# Nanobody design against Arabidopsis glutathione S-transferase U25

The target was the C-terminal domain of glutathione S-transferase U25 from Arabidopsis thaliana.

Target sequence: DPYQRAQAKFWGDFIDKKVYASARLIWGAKGEEHEAGKKEFIEILKTLESELGDKTYFGGETFGYVDIALIGFYSWFEAYEKFGSFSIEAECPKLIAWGKRCVERESVAKSLPDSEKIIKF

Starting nanobody, numbered sequentially along the chain: EVQLLESGGGEVQPGGSLRLSCAASGFTVEDAVMHWYRQAPGKQREWVSTILTLGTTVYASSVKGRFTISRDNAKNTLYLQMSSLRAEDTAVYYCAKDEGEGPGPGLDYYWGQGTLVTVKP

A model of the two together, with the target as the first chain:
Amino acid sequence: DPYQRAQAKFWGDFIDKKVYASARLIWGAKGEEHEAGKKEFIEILKTLESELGDKTYFGGETFGYVDIALIGFYSWFEAYEKFGSFSIEAECPKLIAWGKRCVERESVAKSLPDSEKIIKF
Amino acid sequence: EVQLLESGGGEVQPGGSLRLSCAASGFTVEDAVMHWYRQAPGKQREWVSTILTLGTTVYASSVKGRFTISRDNAKNTLYLQMSSLRAEDTAVYYCAKDEGEGPGPGLDYYWGQGTLVTVKP
Repeated sequence: DPYQRAQAKFWGDFIDKKVYASARLIWGAKGEEHEAGKKEFIEILKTLESELGDKTYFGGETFGYVDIALIGFYSWFEAYEKFGSFSIEAECPKLIAWGKRCVERESVAKSLPDSEKIIKF
Repeated sequence: EVQLLESGGGEVQPGGSLRLSCAASGFTVEDAVMHWYRQAPGKQREWVSTILTLGTTVYASSVKGRFTISRDNAKNTLYLQMSSLRAEDTAVYYCAKDEGEGPGPGLDYYWGQGTLVTVKP
């Protein structure tokens, strides 16, 4: 479906650029830069949560390209929460539920680093 | 290849204004967290301002209210509008882009060559 392919490309690019850039400021910056990075990161995740809506995955019934792009960041969420002193689940509960659904898939679970190892990073 | 080229520096009287430009290539300015830094003679390079990917701007307390960071995405150019300039604003001003790999920590930057701003005593 051309519409779905265009949407997947848009959201994949959105994640690769926006999630990445804001997340780096949460643990790499101080003061007002850190707070701005955290604020934008939360806004970006809320935008993604709105696009997810009530769907099981971003691809609808199937785990797709946008899910692949975002799930790579999911294993870092605990680190972001620790360094930013906030709760992603409080801000974006549907995304946390989505992440839990995704990691129950064997292919995803084998691909993701342990969050405890990420925090030591 | 990421390149940053600053321009617009010069001599100005106290209370005057200048607009600095940073022409970027090798990446899209809108997709990056972009910074201005400055280095006065004999001093360490100090942070001036940052613009985040969603457009949030932050400023060092010493320039807040006097400087405005902005970008023109069509020209792929970052700006720093400086007003109410003071002698202590005399410095070489640098444009910077985060140099990052993966979602982990890392605050290395790509730097431009700088443009000199001199505010006459």

All structures were computer models, and all effects on binding were predicted from them rather than measured.

1. V33I/G100K/E101R altered the binder's Val33 in CDR1, which rested against target Ala21 and Leu25, and Gly100 and Glu101 in CDR3, whose backbones hydrogen-bonded to target Tyr20. Computed binding went down sharply, and the starting design remained the current lead. The model could not place the variant reliably, so no individual mutation could be blamed.

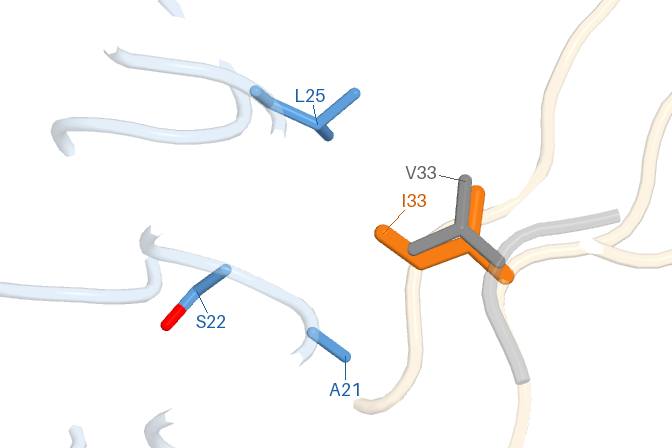
V33I beside target Ala21, Ser22 and Leu25, with the old side chain gray, the new one orange and target residues blue. Dashes in these pictures mark polar contacts in a single prediction; the description keeps to bonds found in a majority of the models.

2. T53F enlarged a CDR2 threonine that only grazed target Lys18, Ala21 and Glu40. The variant was a far poorer predicted binder. It had no dependable pose, suggesting that the ring was hard to accommodate with the rest of the starting sequence unchanged.

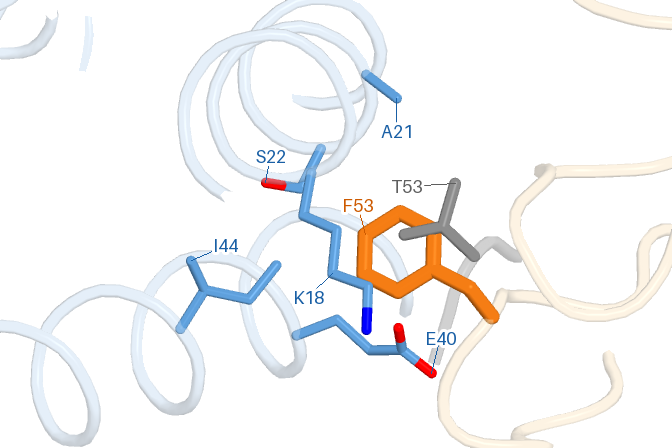
T53F among target Lys18, Ala21, Ser22, Glu40 and Ile44.

3. V33I/T53F/V58A/G106Y combined two earlier mutations with changes to Val58, which lay against target Glu32 and Glu33, and Gly106, whose backbone bonded to target Arg24. This variant outperformed the start in silico and became the current lead. Phe53 packed against target Lys17, Lys18 and Ala21 and made a backbone hydrogen bond to Glu40. Ile33 still met target Ala21, Ala58 kept valine's partners, and Tyr106 had no stable contact. Binder Tyr59 gained a backbone bond to target Glu32, although Asp31 lost its salt bridge to target Lys17 and His35 its bond to target Glu33. The smaller Ala58 may have let CDR2 settle so that the ring fitted, but its contribution was not isolated.

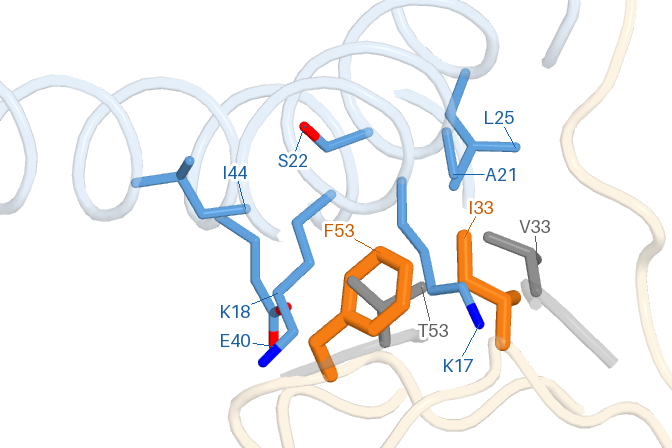
T53F and V33I with target residues including Lys17, Lys18, Ala21, Leu25 and Glu40.

4. G100D put an acid in place of a glycine that lightly touched target Tyr20, Ala21 and Arg24. Computed binding hardly moved, and the mutation was not kept. Asp100 lay against target Lys17 without forming a salt bridge, while binder Asp98 came near target Glu33, where repulsion may have offset any gain.

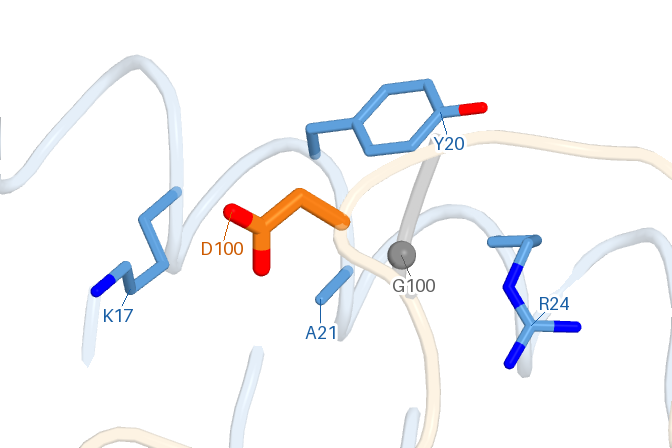
G100D near target Lys17, Tyr20, Ala21 and Arg24.

5. L54I changed a CDR2 leucine that contacted target Glu40 and Glu43 and bonded to Glu40 through its backbone. By the model, the variant was much less likely to bind. No trustworthy pose emerged. Isoleucine branches closer to the backbone than leucine does, which may have disturbed the turn holding target Glu40.

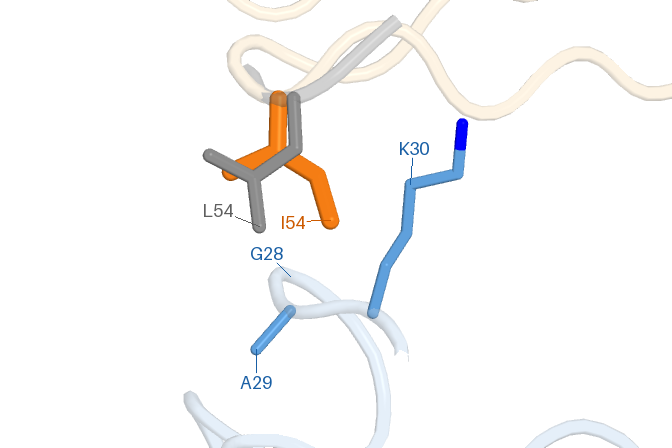
L54I near target Gly28, Ala29 and Lys30, with the earlier binder superimposed on the variant's pose.

6. G100I/E101W/G102M added bulk to CDR3, where Gly100 and Glu101 brushed target Tyr20 and Arg24 and the Gly102 backbone bonded to Tyr20. The variant performed about as well in silico as the current lead, which was retained. Ile100 met target Lys17, Tyr20 and Ala21, and Trp101 met target Asp16 and Lys17. However, the backbone bond disappeared and binder Ile33 left target Ala21, so gains and losses probably cancelled.

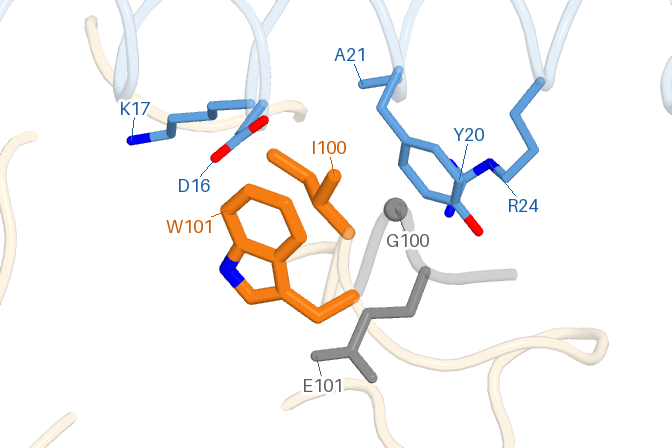
G100I and E101W beside target Asp16, Lys17, Tyr20, Ala21 and Arg24.

7. A58K placed a long, positive side chain where alanine sat against target Glu32 and Glu33. The modelled interface deteriorated severely. Despite the complementary charges, the binder found no convincing position, perhaps because this spot lacked room for lysine.

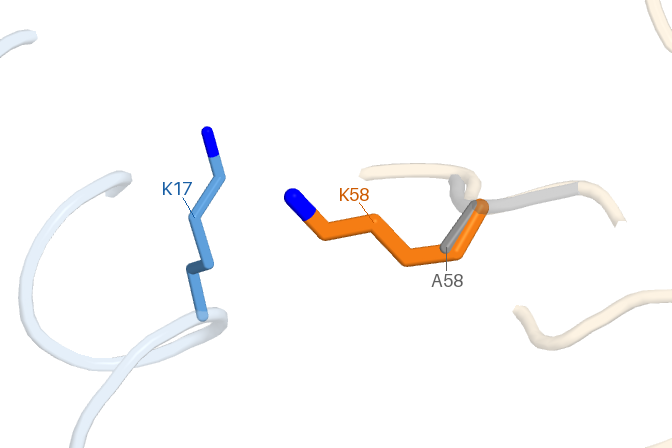
A58K near target Lys17, with the earlier binder overlaid on the variant's pose.

8. E99K/G100N/P103F/L107E reworked CDR3. Glu99 had no regular partner, Gly100 and Pro103 skimmed target Tyr20, and Leu107 leaned on target Arg24. Computed binding stayed about level, and the current lead stood. Asn100 hydrogen-bonded to the target backbone at Lys17 and Ala21, and binder Pro105 reached target Trp27 and Phe121. Lys99 and Phe103 made no lasting contact, Glu107 only grazed target Arg24, and Phe53 left target Lys17. The loop seemed to have traded contacts for others of similar worth.

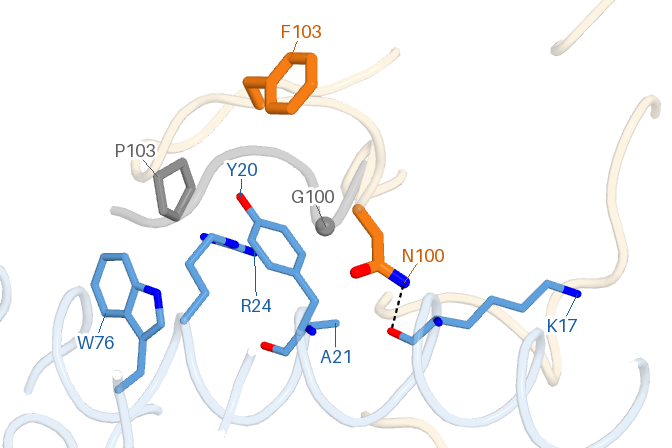
G100N and P103F with target Lys17, Tyr20, Ala21, Arg24 and Trp76.

9. F53K replaced the ring lying across target Lys17, Lys18 and Ala21. The result was a much poorer predicted binder, with no reliable pose. A ring can pack along the hydrocarbon stems of lysines, whereas another lysine probably sacrificed that packing and added repulsion.

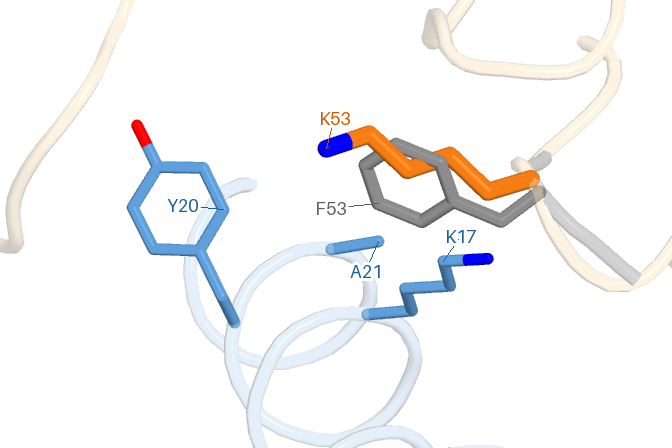
F53K near target Lys17, Tyr20 and Ala21, with the earlier binder superimposed on the variant's pose.

10. D98W/G100K/G104S changed CDR3's Asp98, which formed a salt bridge with target Arg24, along with Gly100 and Gly104, both in faint contact with that arginine. The modelled interface improved, making this the current lead. Trp98 spread across target Tyr20, Ala21 and Arg24, Lys100 lay against Tyr20, and Ser104 had no steady partner. Binder His35 also regained its bond to target Glu33. Broad aromatic packing plausibly outweighed the lost salt bridge, although this variant alone could not apportion the credit.

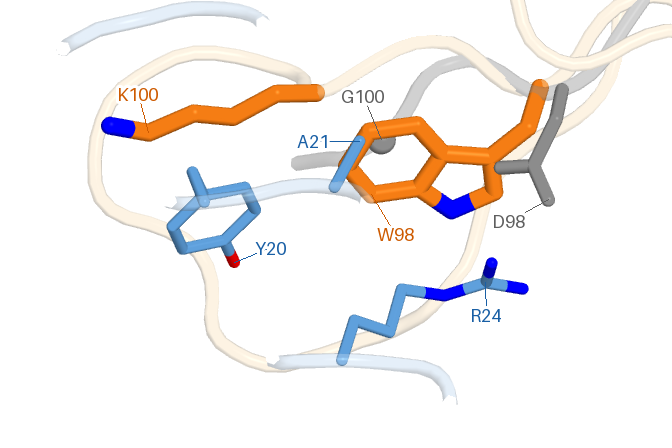
D98W and G100K beside target Tyr20, Ala21 and Arg24.

11. F53D/W98D/K100Y put acids in place of Phe53, on target Lys17, Lys18 and Ala21, and Trp98, on target Tyr20, Ala21 and Arg24, and changed Lys100 beside Tyr20. Computed binding fell steeply. The pose was too uncertain to interpret, but opposite charges seemed a poor substitute for the rings' packing.

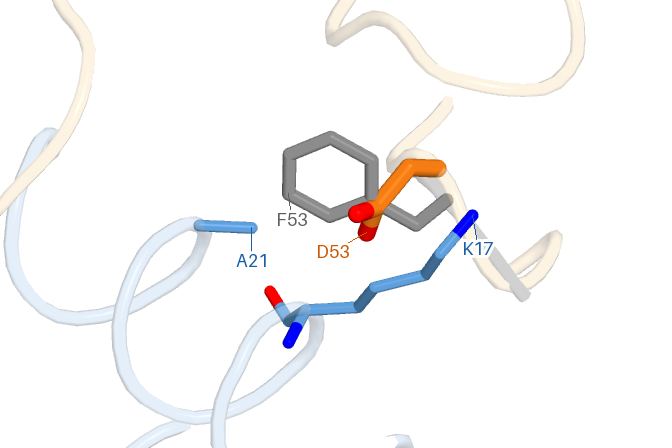
F53D near target Lys17 and Ala21, with the earlier binder overlaid on the variant's pose.

12. D31W/F53Y/L54K/A58Q altered Asp31 and Phe53, both touching target Lys17, Leu54 on target Glu40 and Glu43, and Ala58 on target Glu32 and Glu33. The variant underperformed badly in silico and could not be placed with confidence. The CDR2 mutations were plausible causes, given that loop's earlier sensitivity, but their effects could not be separated.

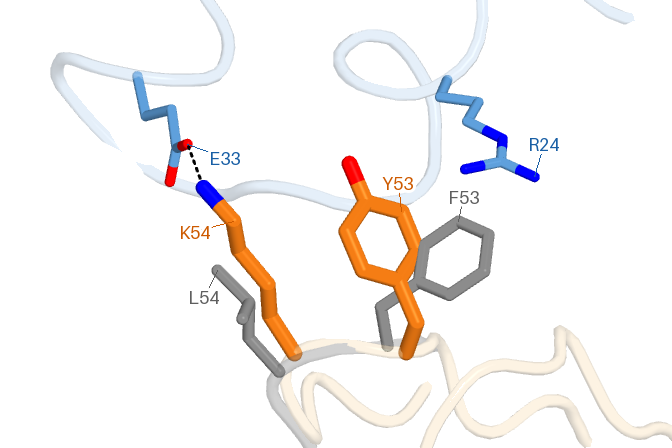
F53Y and L54K near target Arg24 and Glu33, with the earlier binder superimposed on the variant's pose.

13. A58V/W98D/K100N/L107R restored the starting residues at Ala58, beside target Glu32 and Glu33, and Trp98, over target Tyr20, Ala21 and Arg24. It also changed Lys100 and Leu107, which bordered target Tyr20 and Arg24 respectively. The model rated binding far less likely. Asp98 recovered its salt bridge, and Arg107 paired with target Glu33 but approached the like-charged Arg24. Binder His35 and Thr50 lost their hydrogen bonds to target Glu33, and Trp47 its packing there, which probably compounded the loss of Trp98.

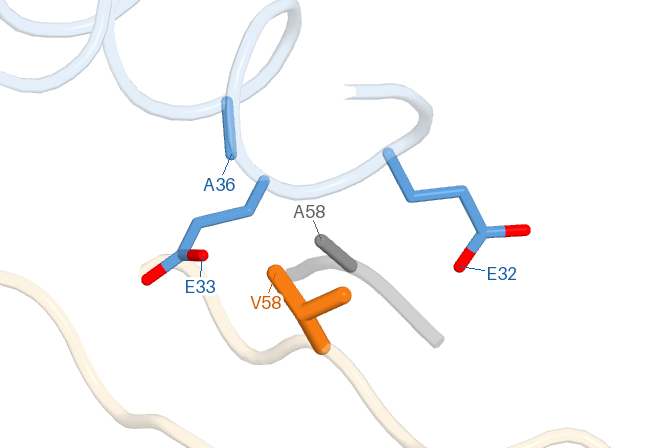
A58V beside target Glu32, Glu33 and Ala36.

14. A32Y/A58V/W98D paired the same two reversions with a change to CDR1's Ala32, which had no consistent target contact. Computed binding again dropped a long way. Tyr32 just reached target Lys17, and Lys100 engaged target Asp16 and Lys17. Binder Ile33 lost target Leu25, while His35 and Trp47 lost target Glu33. The recurring damage at Glu33 suggested that the shared reversions changed how the binder sat.

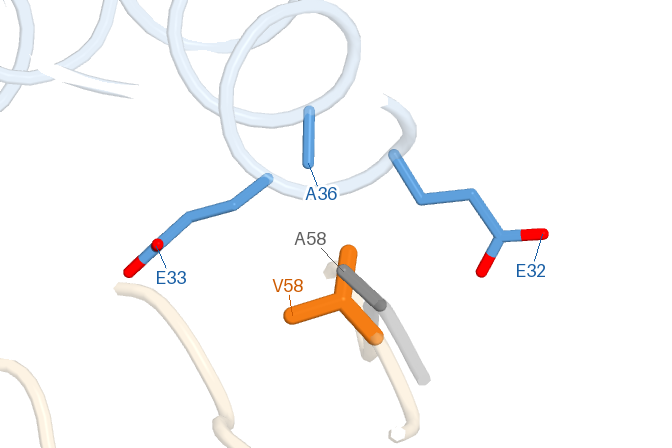
A58V with target Glu32, Glu33 and Ala36.

15. A32Y alone enlarged that same unengaged alanine. The variant was neither a better nor a poorer predicted binder and was not carried forward. Tyr32 brushed target Lys17, and the Ser104 backbone bonded to target Tyr20. This pointed to A58V, W98D or both as the cause of the preceding decline.

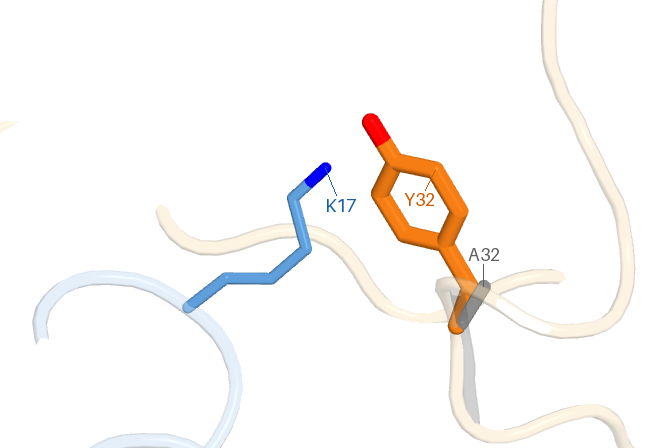
A32Y near target Lys17.

16. W98L substituted a smaller hydrophobic residue for the tryptophan covering target Tyr20, Ala21 and Arg24. The variant underperformed the current lead in silico. Leu98 made only glancing contact with target Ala21 and Leu25, and Lys100 left target Tyr20. New backbone bonds from binder Gly102 to target Tyr20 and Arg24 did not compensate. The position appeared to reward a broad ring more than hydrophobicity alone.

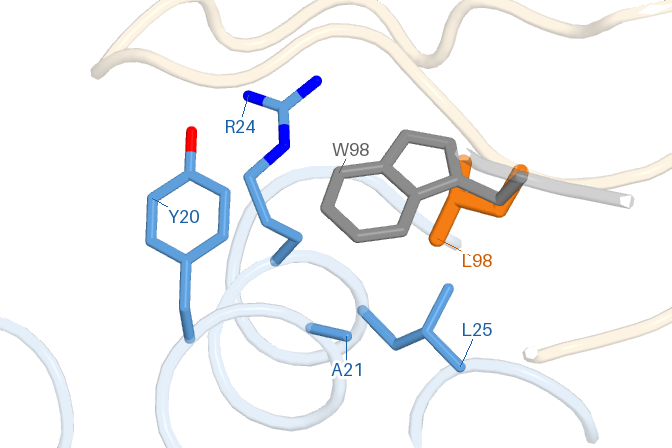
W98L among target Tyr20, Ala21, Arg24 and Leu25.

17. E101R reversed the charge of a CDR3 residue with no persistent target contact. Computed binding went up, and the variant became the current lead. Arg101 had no persistent partner either, so the contacts did not explain the gain.

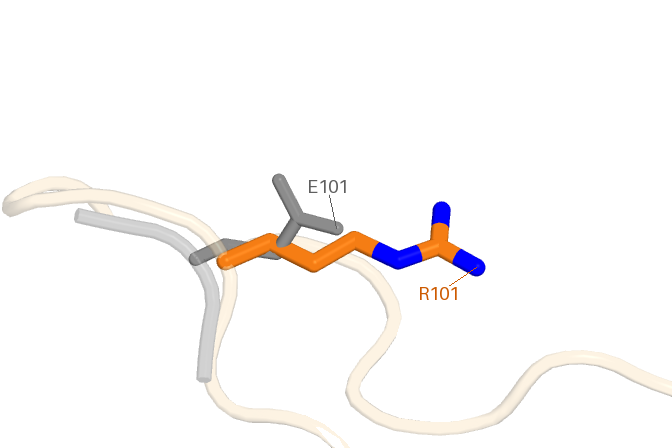
E101R, with no target residue close enough to be drawn.

18. A32Y/A58V/W98D/K100V changed the unengaged Ala32, Ala58 beside target Glu32 and Glu33, and Trp98 and Lys100, both against target Tyr20. This was a far poorer predicted binder. Asp98 formed a salt bridge with target Arg24, which Val100 also touched, but Ile33 lost target Ala21. Binder Val58 and Trp47 no longer packed against target Glu33, and Thr50 lost its bond there, again implicating the paired reversions.

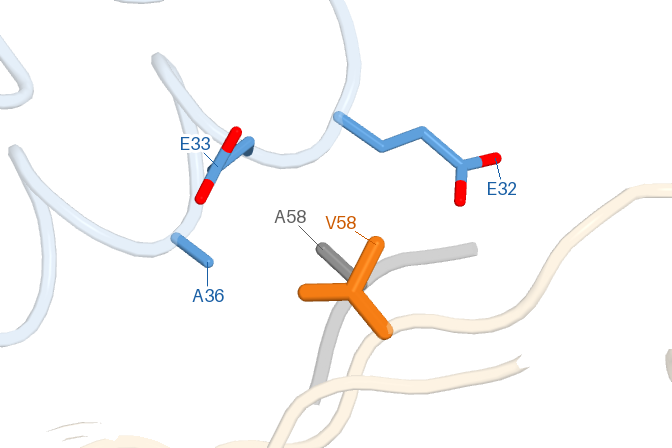
A58V next to target Glu32, Glu33 and Ala36.

19. T56R replaced a CDR2 threonine that sat against target Ala36 and Glu40 and hydrogen-bonded to Glu40 through both side chain and backbone. The modelled interface deteriorated greatly. Arg56 reached target Lys39 and formed a salt bridge with Glu40, but threonine's bonds vanished, as did the backbone bond from binder Gly55 to that glutamate. A flexible ion pair apparently could not replace a compact hydrogen-bond network.

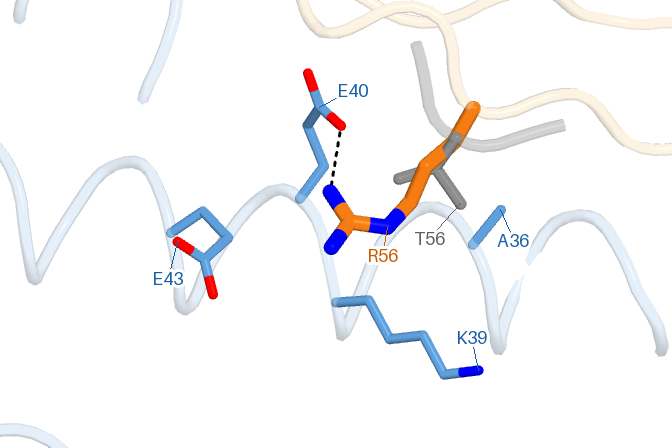
T56R beside target Ala36, Lys39, Glu40 and Glu43.

The best design was variant 17, carrying V33I/T53F/V58A/D98W/G100K/E101R/G104S/G106Y. It was a far better predicted binder than the start, with a confidently modelled interface.

Final sequence: EVQLLESGGGEVQPGGSLRLSCAASGFTVEDAIMHWYRQAPGKQREWVSTILFLGTTAYASSVKGRFTISRDNAKNTLYLQMSSLRAEDTAVYYCAKWEKRGPSPYLDYYWGQGTLVTVKP

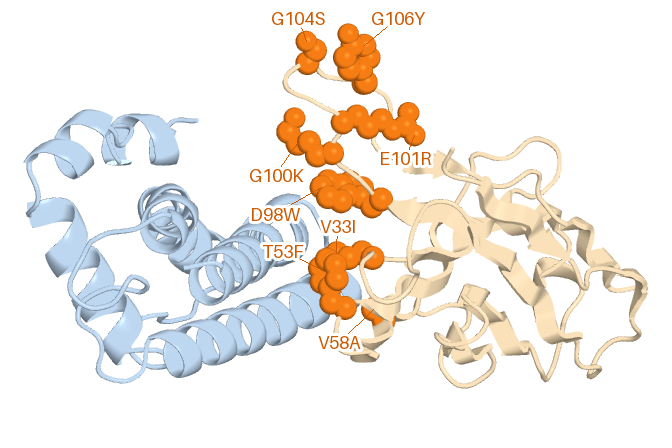
The final complex, with the target pale blue, the binder pale orange and side chains that differ from the start as orange spheres.

The predictions favored a binder that held the target's helical face through close-fitting polar contacts and aromatic packing. Target Glu40 was gripped by the backbone of binder residues 53 to 56 and the Thr56 hydroxyl, flanked by Leu52 and Leu54. Target Glu33 was held by binder His35, Trp47 and Thr50, and target Glu32 by binder Tyr59 and Lys64, with the small Ala58 touching both acids. Around target Ala21, the model favored hydrophobic Ile33 and the rings of Phe53 and Trp98. Binder positions 32 and 100 and the tip of CDR3 were more permissive, and Arg101 was preferred without an evident contact.

The predictions argued against removing either ring, putting isoleucine at 54, enlarging 58, or introducing charges at 53, 56 or 58 merely because opposite charges lay nearby. These preferences depended on context: every mutation in the first two variants, both far poorer predicted binders, ended up in the best design.